# Editing a nanobody against the toxin RelE

The starting design is a 116-residue nanobody that sits against helices and neighboring loops of RelE, an addiction module toxin from Betaproteobacteria. All structures and outcomes here are computed predictions, not experimental measurements.

Target sequence: MVEFWTVHPPAKGPMAAWYKVMRGAAFANFAAVRSVFNSADKVGQFTVFNVGGGGYRVVVAIHFNRQKLYIRHVFTHAEYDRWSARLRSGK

Starting design: EVQLVESGGGQVETGGSLRLSCQASGSISDIEAIAWFRQRPGKEREFVATIGWRSSFATYGSSVKGRFTISRDNAKSTVYLQMNSLKPEDTAVYYCYAYTSTGYSWGQGTQVTVSS

Backbone model:
């Protein structure tokens, strides 16, 4: 996370706030997440968050039963489009 | 853009209650959720509570669960934080935060001081 906003300074504020909510809120399931982060989306086994007004995508593996959150990727919009296209094609 | 204005802070004795207000204006249709954070002296801002803008879902940080209640009045575009059973440890600047589809906003903060 810190390395991402070293390269993308405008991401620091929104990502830090997003992360503090995710750590503090202890969401029980995806529906609870969507109630707070309306634009969150499930992509395969991942939950994808729009952060910084959609400028950044945070790809997260959430284990609701253990309350574990693993940040897998932090992408710009363009990086995410390429990654998600590959995922859909199976390649 | 969303503007947030907090109010309702002040001094109160241990065991007392206060209600904070966060009034939103501007592009409020962009709001997805409102949260309260607080910054205790010498500490980073910490999560207190959040509520969805279009749902009744609310959740709380462990240190305030059972004592604080977050709520929303849609007609006034206002989110409240009812703080009961206040402790000196609750002394902080309380900030309202909006997570929006276009970005984010912070309010200016309101001071809460709990005396022993």
């Amino acid at each position: 996370m810190v390395e991402f906003w070293t390269v993308h300074p405008p991401a620091k504020g929104p990502m830090a706030a997003w992360y503090k909510v995710m750590r503090g809120a202890a969401f029980a399931n995806f529906a609870a997440v969507r109630s707070v982060f309306n634009s969150a989306d499930k992509v395969g086994q991942f939950t994808v968050f729009n952060v910084g007004g959609g400028g950044y995508r945070v790809v997260v593996a959430i284990h609701f039963n253990r309350q574990k959150l693993y940040i897998r990727h932090v992408f710009t919009h363009a990086e995410y489009d390429r990654w998600s296209a590959r995922l859909r094609s199976g390649k | 853009e969303v503007q947030l204005v907090e109010s309702g802070g002040g001094q109160v004795e241990t065991g007392g209650s206060l209600r904070l207000s966060c009034q939103a204006s501007g592009s409020i249709s962009d709001i997805e959720a409102i949260a309260w954070f607080r910054q205790r002296p010498g500490k980073e801002r910490e999560f207190v509570a959040t509520i969805g803008w279009r749902s009744s879902f609310a959740t709380y940080g462990s240190s305030v669960k059972g004592r604080f209640t977050i709520s929303r009045d849609n007609a006034k575009s206002t989110v409240y934080l009812q703080m009961n059973s206040l402790k000196p440890e609750d002394t902080a600047v309380y900030y309202c935060y909006a997570y929006t589809s276009t970005g984010y906003s912070w309010g200016q903060g309101t001071q809460v001081t709990v005396s022993s």

Residues are numbered sequentially along each chain, not by an antibody scheme. The nanobody uses both its framework and its binding loops, the CDRs. Framework residues F37 and F47 cover the target's helical K20, V21, G24 and A25, while binder E44 forms a salt bridge with target K20. CDR1 meets the target from V36 to S39, CDR2 lies over target A25, F27, A32, S35 and V36, and CDR3 reaches target P14, A17, F37 and N50.

Each design is made from, and compared with, the best so far, called the reference.

## Y97Q

Binder Y97, in CDR3, rests against A17 on a target helix. What happens with glutamine in its place?

Result: The design is expected to be a far weaker binder, with no reliable placement on the target. Alanine offers only a methyl group, which probably suits a broad ring better than a polar amide.

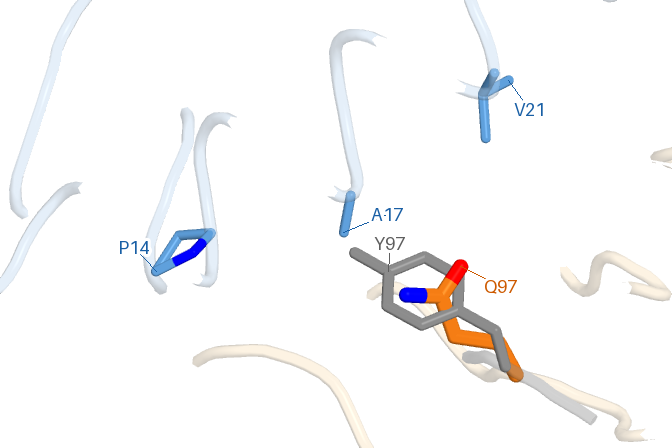
Y97Q beside target P14, A17 and V21, with the old side chain in gray, the new one in orange and target residues in blue. Dashes in these pictures mark polar contacts in a single prediction; the discussion ignores those that don't recur across predictions.

## F57V + Y99L

Binder F57, in CDR2, covers target F27, A32, S35 and V36. Binder Y99, in CDR3, touches target F37 and hydrogen-bonds to the backbone of target N50. Can aliphatic side chains replace both rings?

Result: The pair is computed to be strongly unfavorable, and the pose becomes uncertain. Valine has less reach and leucine's side chain cannot hydrogen-bond, so either edit could be responsible.

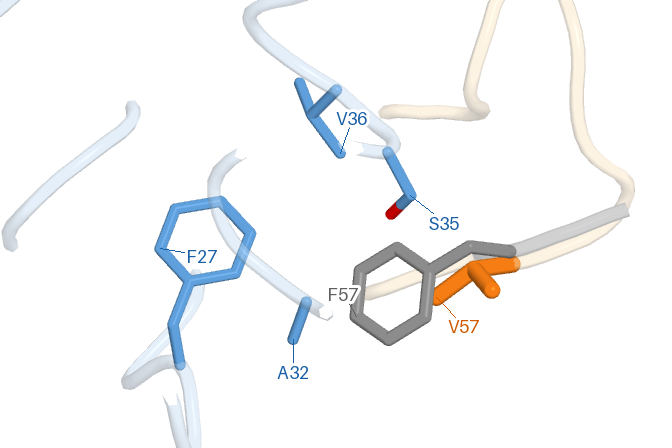
F57V with target F27, A32, S35 and V36.

## S55L + Y99H

Binder S55, in CDR2, grazes target S35, while binder Y99 links target F37 and N50. How do leucine and histidine compare?

Result: Predicted binding is about unchanged, so the reference stays. L55 settles against target S35, and H99 keeps both the packing and the backbone hydrogen bond, suggesting that another polar ring can do tyrosine's job. Elsewhere, binder R54 gains a hydrogen bond to target N38, and binder T59 trades its bond to target A25 for contact with F27.

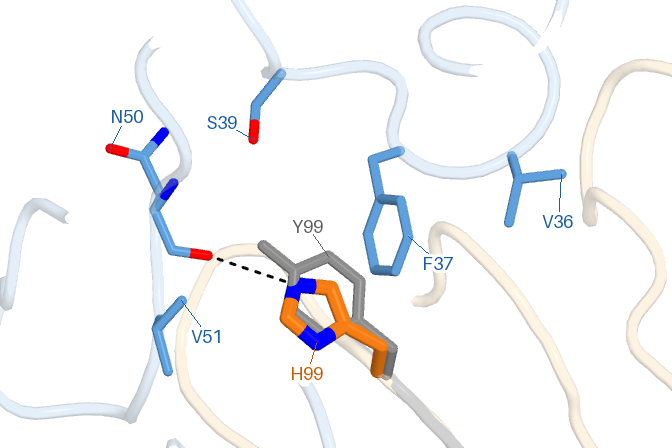
Y99H among target V36, F37, S39, N50 and V51.

## G52Q

Binder G52, in CDR2, only brushes target S35. What does adding a glutamine side chain do?

Result: A much weaker binder is expected, and no dependable pose emerges. There may be no room for a side chain, or the loop may need glycine's backbone flexibility.

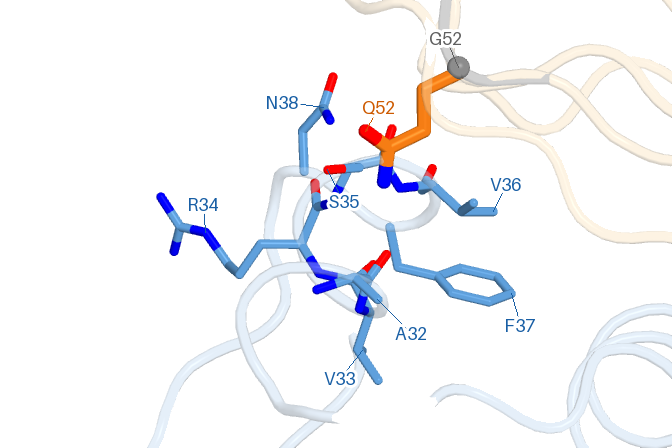
G52Q laid onto the reference's pose, beside target A32 through N38.

## R54Y + T102N

Binder R54, in CDR2, lightly touches target N38, and binder T102, in CDR3, skims target G53. How do tyrosine and asparagine fare at these edges?

Result: Together they are computed to be highly unfavorable, leaving the binder's position unresolved. Such faint original contacts do not explain the loss, and neither edit can be singled out.

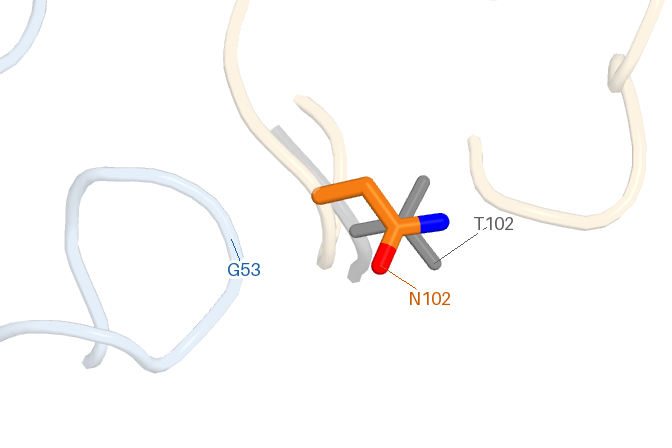
T102N next to target G53.

## Y104Q

Binder Y104, in CDR3, leans on P14 in a target helix. What if it becomes glutamine?

Result: This design is expected to be a stronger binder and becomes the reference, carrying Y104Q forward. Q104 still lies against target P14. A slimmer polar side chain may fit this spot more comfortably, though the contacts alone do not show why.

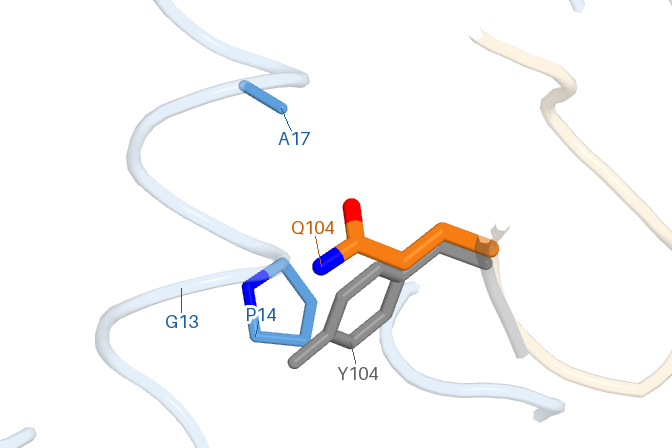
Y104Q with target G13, P14 and A17.

## E32Q + A33V

In CDR1, binder E32 presses against target N38 and hydrogen-bonds to its backbone, while binder A33 touches target V36. What comes of neutralizing the first and enlarging the second?

Result: The combination is computed to be unfavorable. Q32 keeps the N38 contacts and adds a hydrogen bond to target S39, and V33 reaches target F37 as well as V36. However, binder T50 loses target V36 and binder F57 loses target S35, so the local gains may come at CDR2's expense.

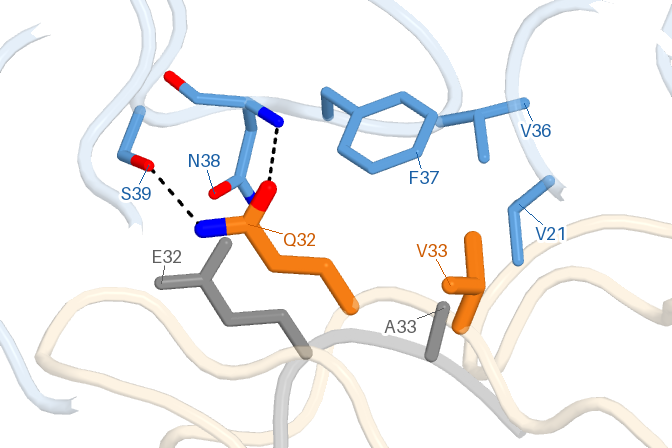
E32Q + A33V near target V21, V36, F37, N38 and S39.

## Q104L

Binder Q104 sits against the nonpolar ring of target P14. Does a hydrophobic leucine suit that partner?

Result: The design is expected to be a far weaker binder, with no trustworthy pose. Both tyrosine and glutamine have polar tips, so this position may need polarity as well as contact with the proline.

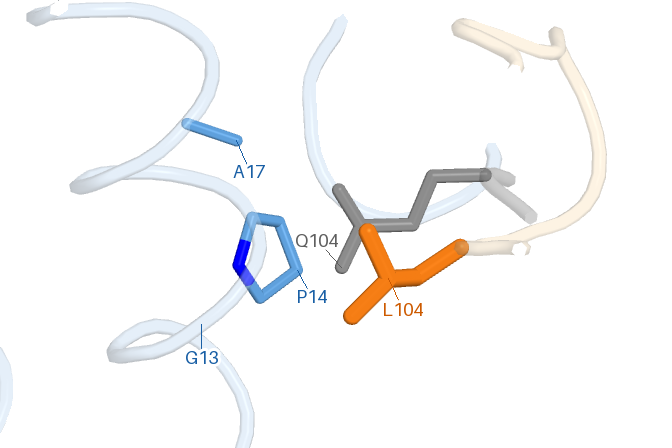
Q104L beside target G13, P14 and A17.

## Y97L

The ring of binder Y97 contacts target A17. Can leucine, nonpolar but smaller, fill that role?

Result: The edit is computed to be unfavorable. L97 hardly reaches A17, and a new hydrogen bond from binder Q104 to the backbone of target P14 does not compensate. Leucine appears too short for the gap.

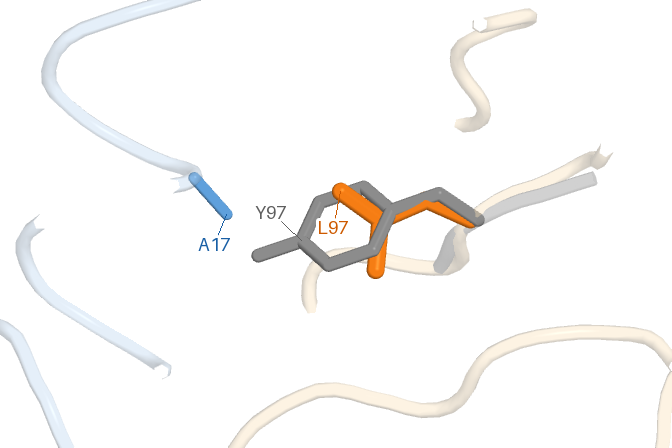
Y97L facing target A17.

## G103L

Binder G103, in CDR3, makes glancing contact with the target's loop residues G52 and G53. What does leucine do here?

Result: A weaker binder is expected. L103 finds no lasting contact, although binder T102 gains a backbone-to-backbone hydrogen bond with target G53. The added bulk probably shifts the loop without supplying any packing.

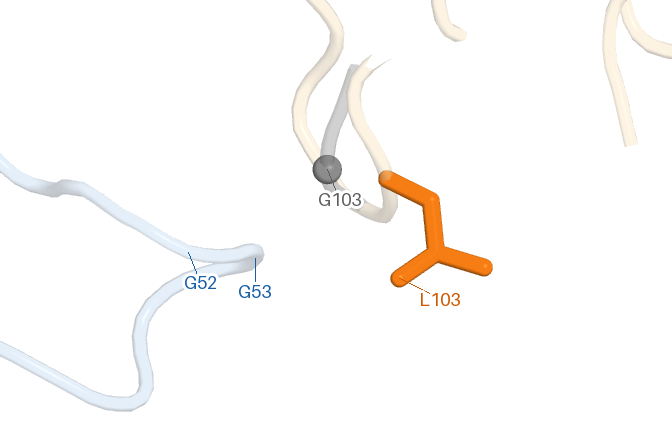
G103L alongside target G52 and G53.

## G52K

Binder G52 lies just within reach of target S35. How does a long, flexible, positively charged lysine fare?

Result: Lysine is computed to be strongly unfavorable, and the complex has no well-defined arrangement. Neutral glutamine behaves similarly, which points to the loss of glycine more than to charge.

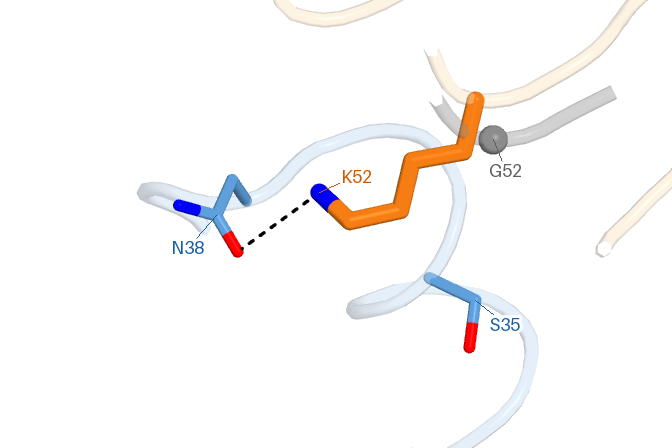
G52K near target S35 and N38.

## G52T + T102S

Binder G52 and T102 make only light contact with target S35 and G53, respectively. What about a compact threonine at 52 and a serine at 102?

Result: This design is expected to be a much weaker binder and cannot be placed with confidence. The other edits at 52 make G52T the likelier cause, but T102S may contribute.

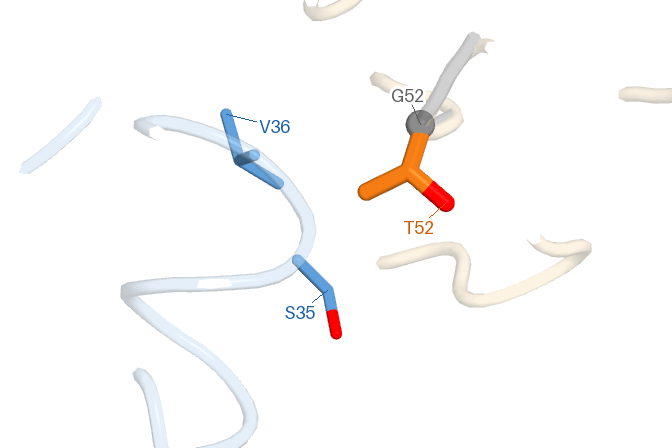
G52T laid onto the reference's pose, with target S35 and V36.

## Q104G

Binder Q104 rests on target P14. What follows from removing its side chain altogether?

Result: The change is computed to be highly unfavorable, with no settled pose. Glycine presumably gives up the proline contact and loosens CDR3. Taken with leucine, this suggests that the position needs both reach and a polar end.

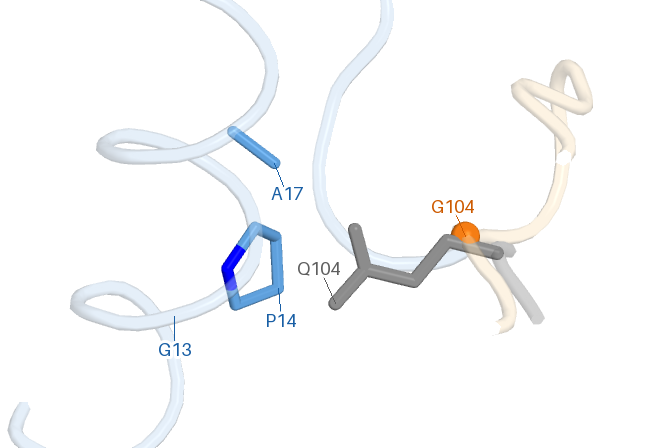
Q104G with target G13, P14 and A17.

## Y99D

Binder Y99 lies against target F37 and bonds to the backbone of target N50. Can a short, negatively charged aspartate take over?

Result: A far weaker binder is expected, and its placement is uncertain. Aspartate has no ring to lay against target F37, and burying its charge would probably be costly.

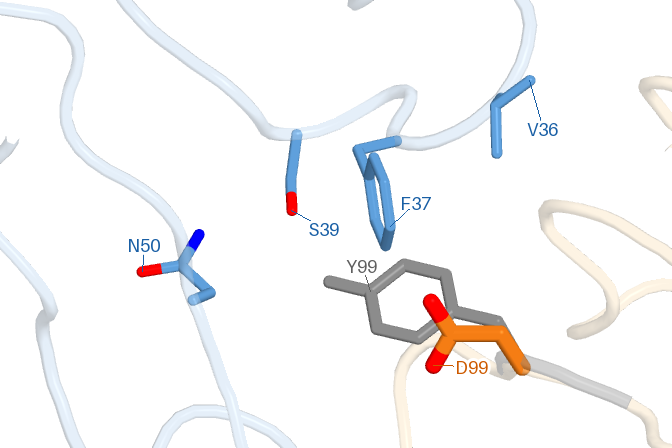
Y99D laid onto the reference's pose, among target V36, F37, S39 and N50.

## E32A

Binder E32 engages target N38 through packing and a hydrogen bond to its backbone. What is the effect of trimming it to alanine?

Result: The edit is computed to be strongly unfavorable, and no convincing pose remains. A methyl group can neither reach as far nor hydrogen-bond, which suggests that E32 anchors CDR1 to this target loop.

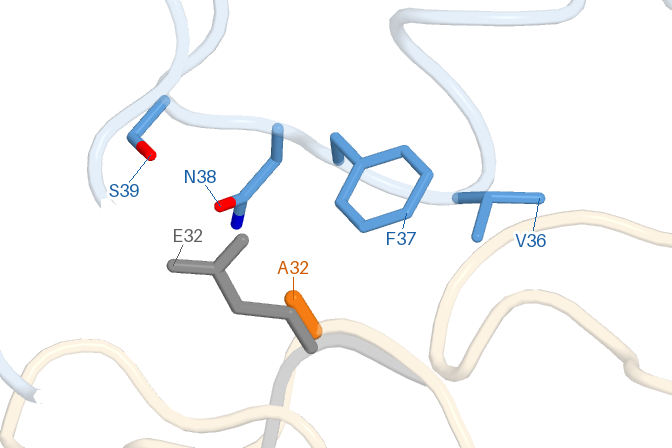
E32A beside target V36, F37, N38 and S39.

## Y97R

Binder Y97 spans the distance to target A17. How does arginine, long and positively charged, compare?

Result: The design is expected to be a much weaker binder, lacking a reliable pose. Length alone seems insufficient. Arginine and glutamine both cost more than leucine, consistent with a preference for nonpolar surface against A17.

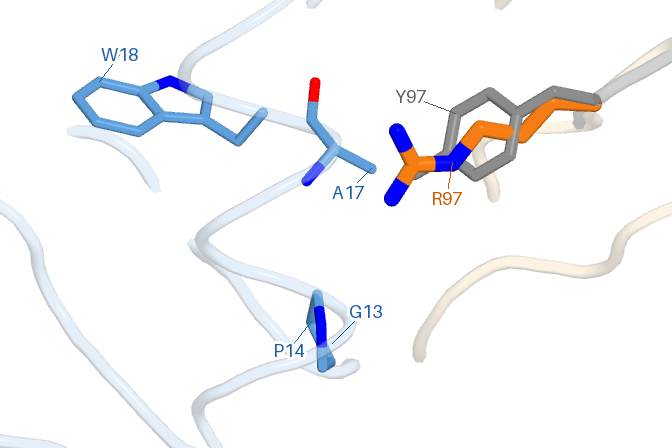
Y97R laid onto the reference's pose, near target G13, P14, A17 and W18.

## T59M + Y99W

Binder T59, in CDR2, touches target A25 and hydrogen-bonds to its backbone, while binder Y99 meets target F37 and N50. What do larger, more hydrophobic residues bring?

Result: The pair is computed to be unfavorable. M59 contacts target A25 and F27, and W99 contacts target A17, W18 and F37, but both hydrogen bonds to the target backbone disappear. The wider packing may not repay that loss, though each edit's share is unknown.

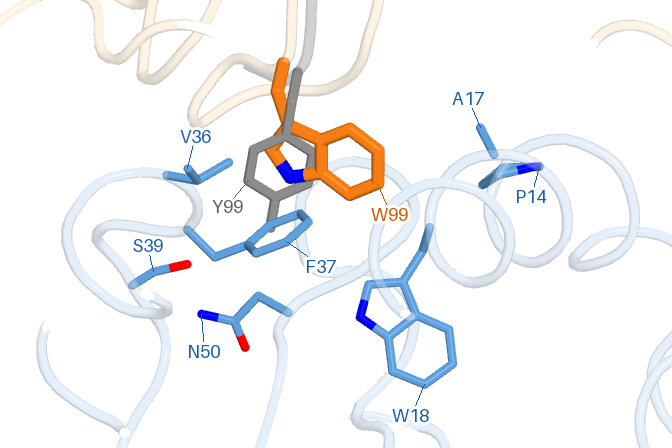
Y99W among target P14, A17, W18, V36, F37, S39 and N50.

## S56G + F57Y

In CDR2, binder S56 has no consistent partner on the target, while its neighbor F57 covers target F27, A32, S35 and V36. What happens with glycine at 56 and a hydroxyl on the ring at 57?

Result: The design is expected to be a stronger binder, and both edits join Y104Q in the reference. G56 stays off the target, Y57 keeps only A32 and S35, and binder S55 now nestles against target S35. Glycine may let the loop reseat around a more polar ring, but neither edit can be credited alone.

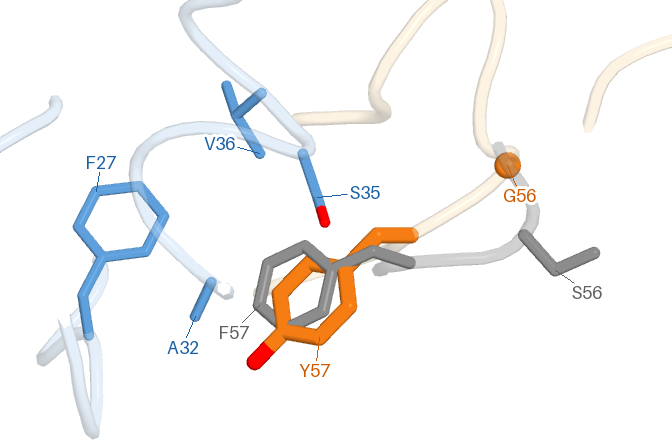
S56G + F57Y with target F27, A32, S35 and V36.

## A33H

Binder A33 touches target V36 from CDR1. How does a histidine ring fare in place of its methyl group?

Result: The edit is computed to be favorable, and this design becomes the reference. H33 keeps target V36 and also reaches target V21 and F37. It probably fills space between these nonpolar side chains that alanine leaves empty.

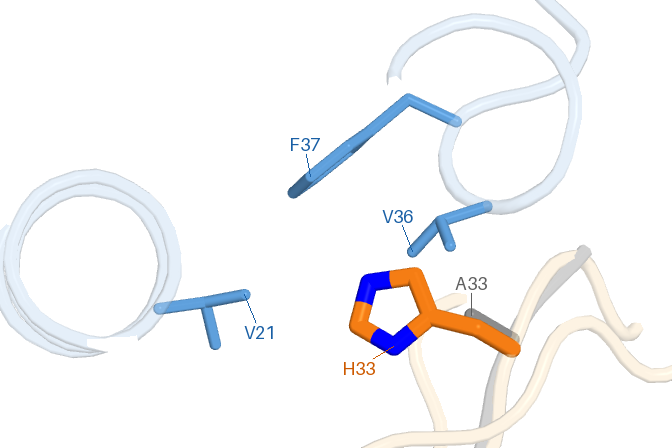
A33H with target V21, V36 and F37.

## The final design: A33H + S56G + F57Y + Y104Q

The best design overall carries these four edits. It is expected to be a far stronger binder than the starting design, and its interface is predicted with confidence.

Final sequence: EVQLVESGGGQVETGGSLRLSCQASGSISDIEHIAWFRQRPGKEREFVATIGWRSGYATYGSSVKGRFTISRDNAKSTVYLQMNSLKPEDTAVYYCYAYTSTGQSWGQGTQVTVSS

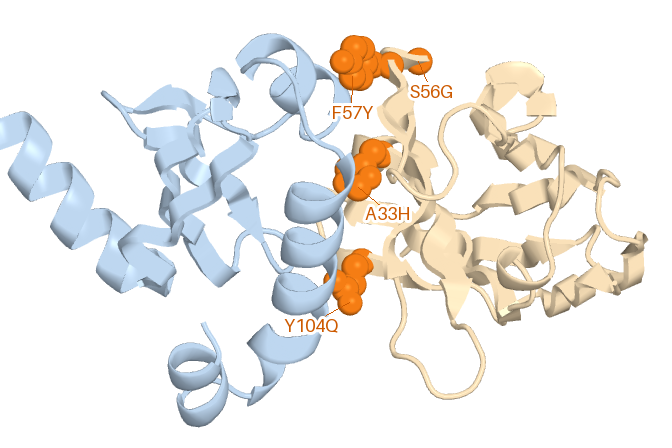
The whole final complex, with the target in pale blue, the binder in pale orange and side chains that differ from the start as orange spheres.

## What this target wants from a binder

The predictions favor rings against the target's nonpolar patch: binder H33 on target V21, V36 and F37, binder Y97 on target A17, and binder Y99 on target F37. Position 99 appears to suit a ring that also hydrogen-bonds to the backbone of target N50, as tyrosine and histidine do. The binder's framework F37, E44 and F47 hold the target from K20 to A25, although no edit tests them.

Around that patch, the predictions favor polar side chains. These include binder E32 for hydrogen bonds to target N38 and S39, and binder Q104 against target P14. In CDR2, G56 and Y57 are favored as a pair, with the tyrosine resting on target A32 and S35.

In the binder, the predictions argue against replacing G52, putting leucine at 103, cutting 32 to alanine or 104 to glycine, and placing leucine at 104. They also disfavor glutamine, arginine or leucine at 97 and aspartate at 99. Extra contacts are not enough in themselves: several designs gain some while giving up others, and are expected to be weaker binders.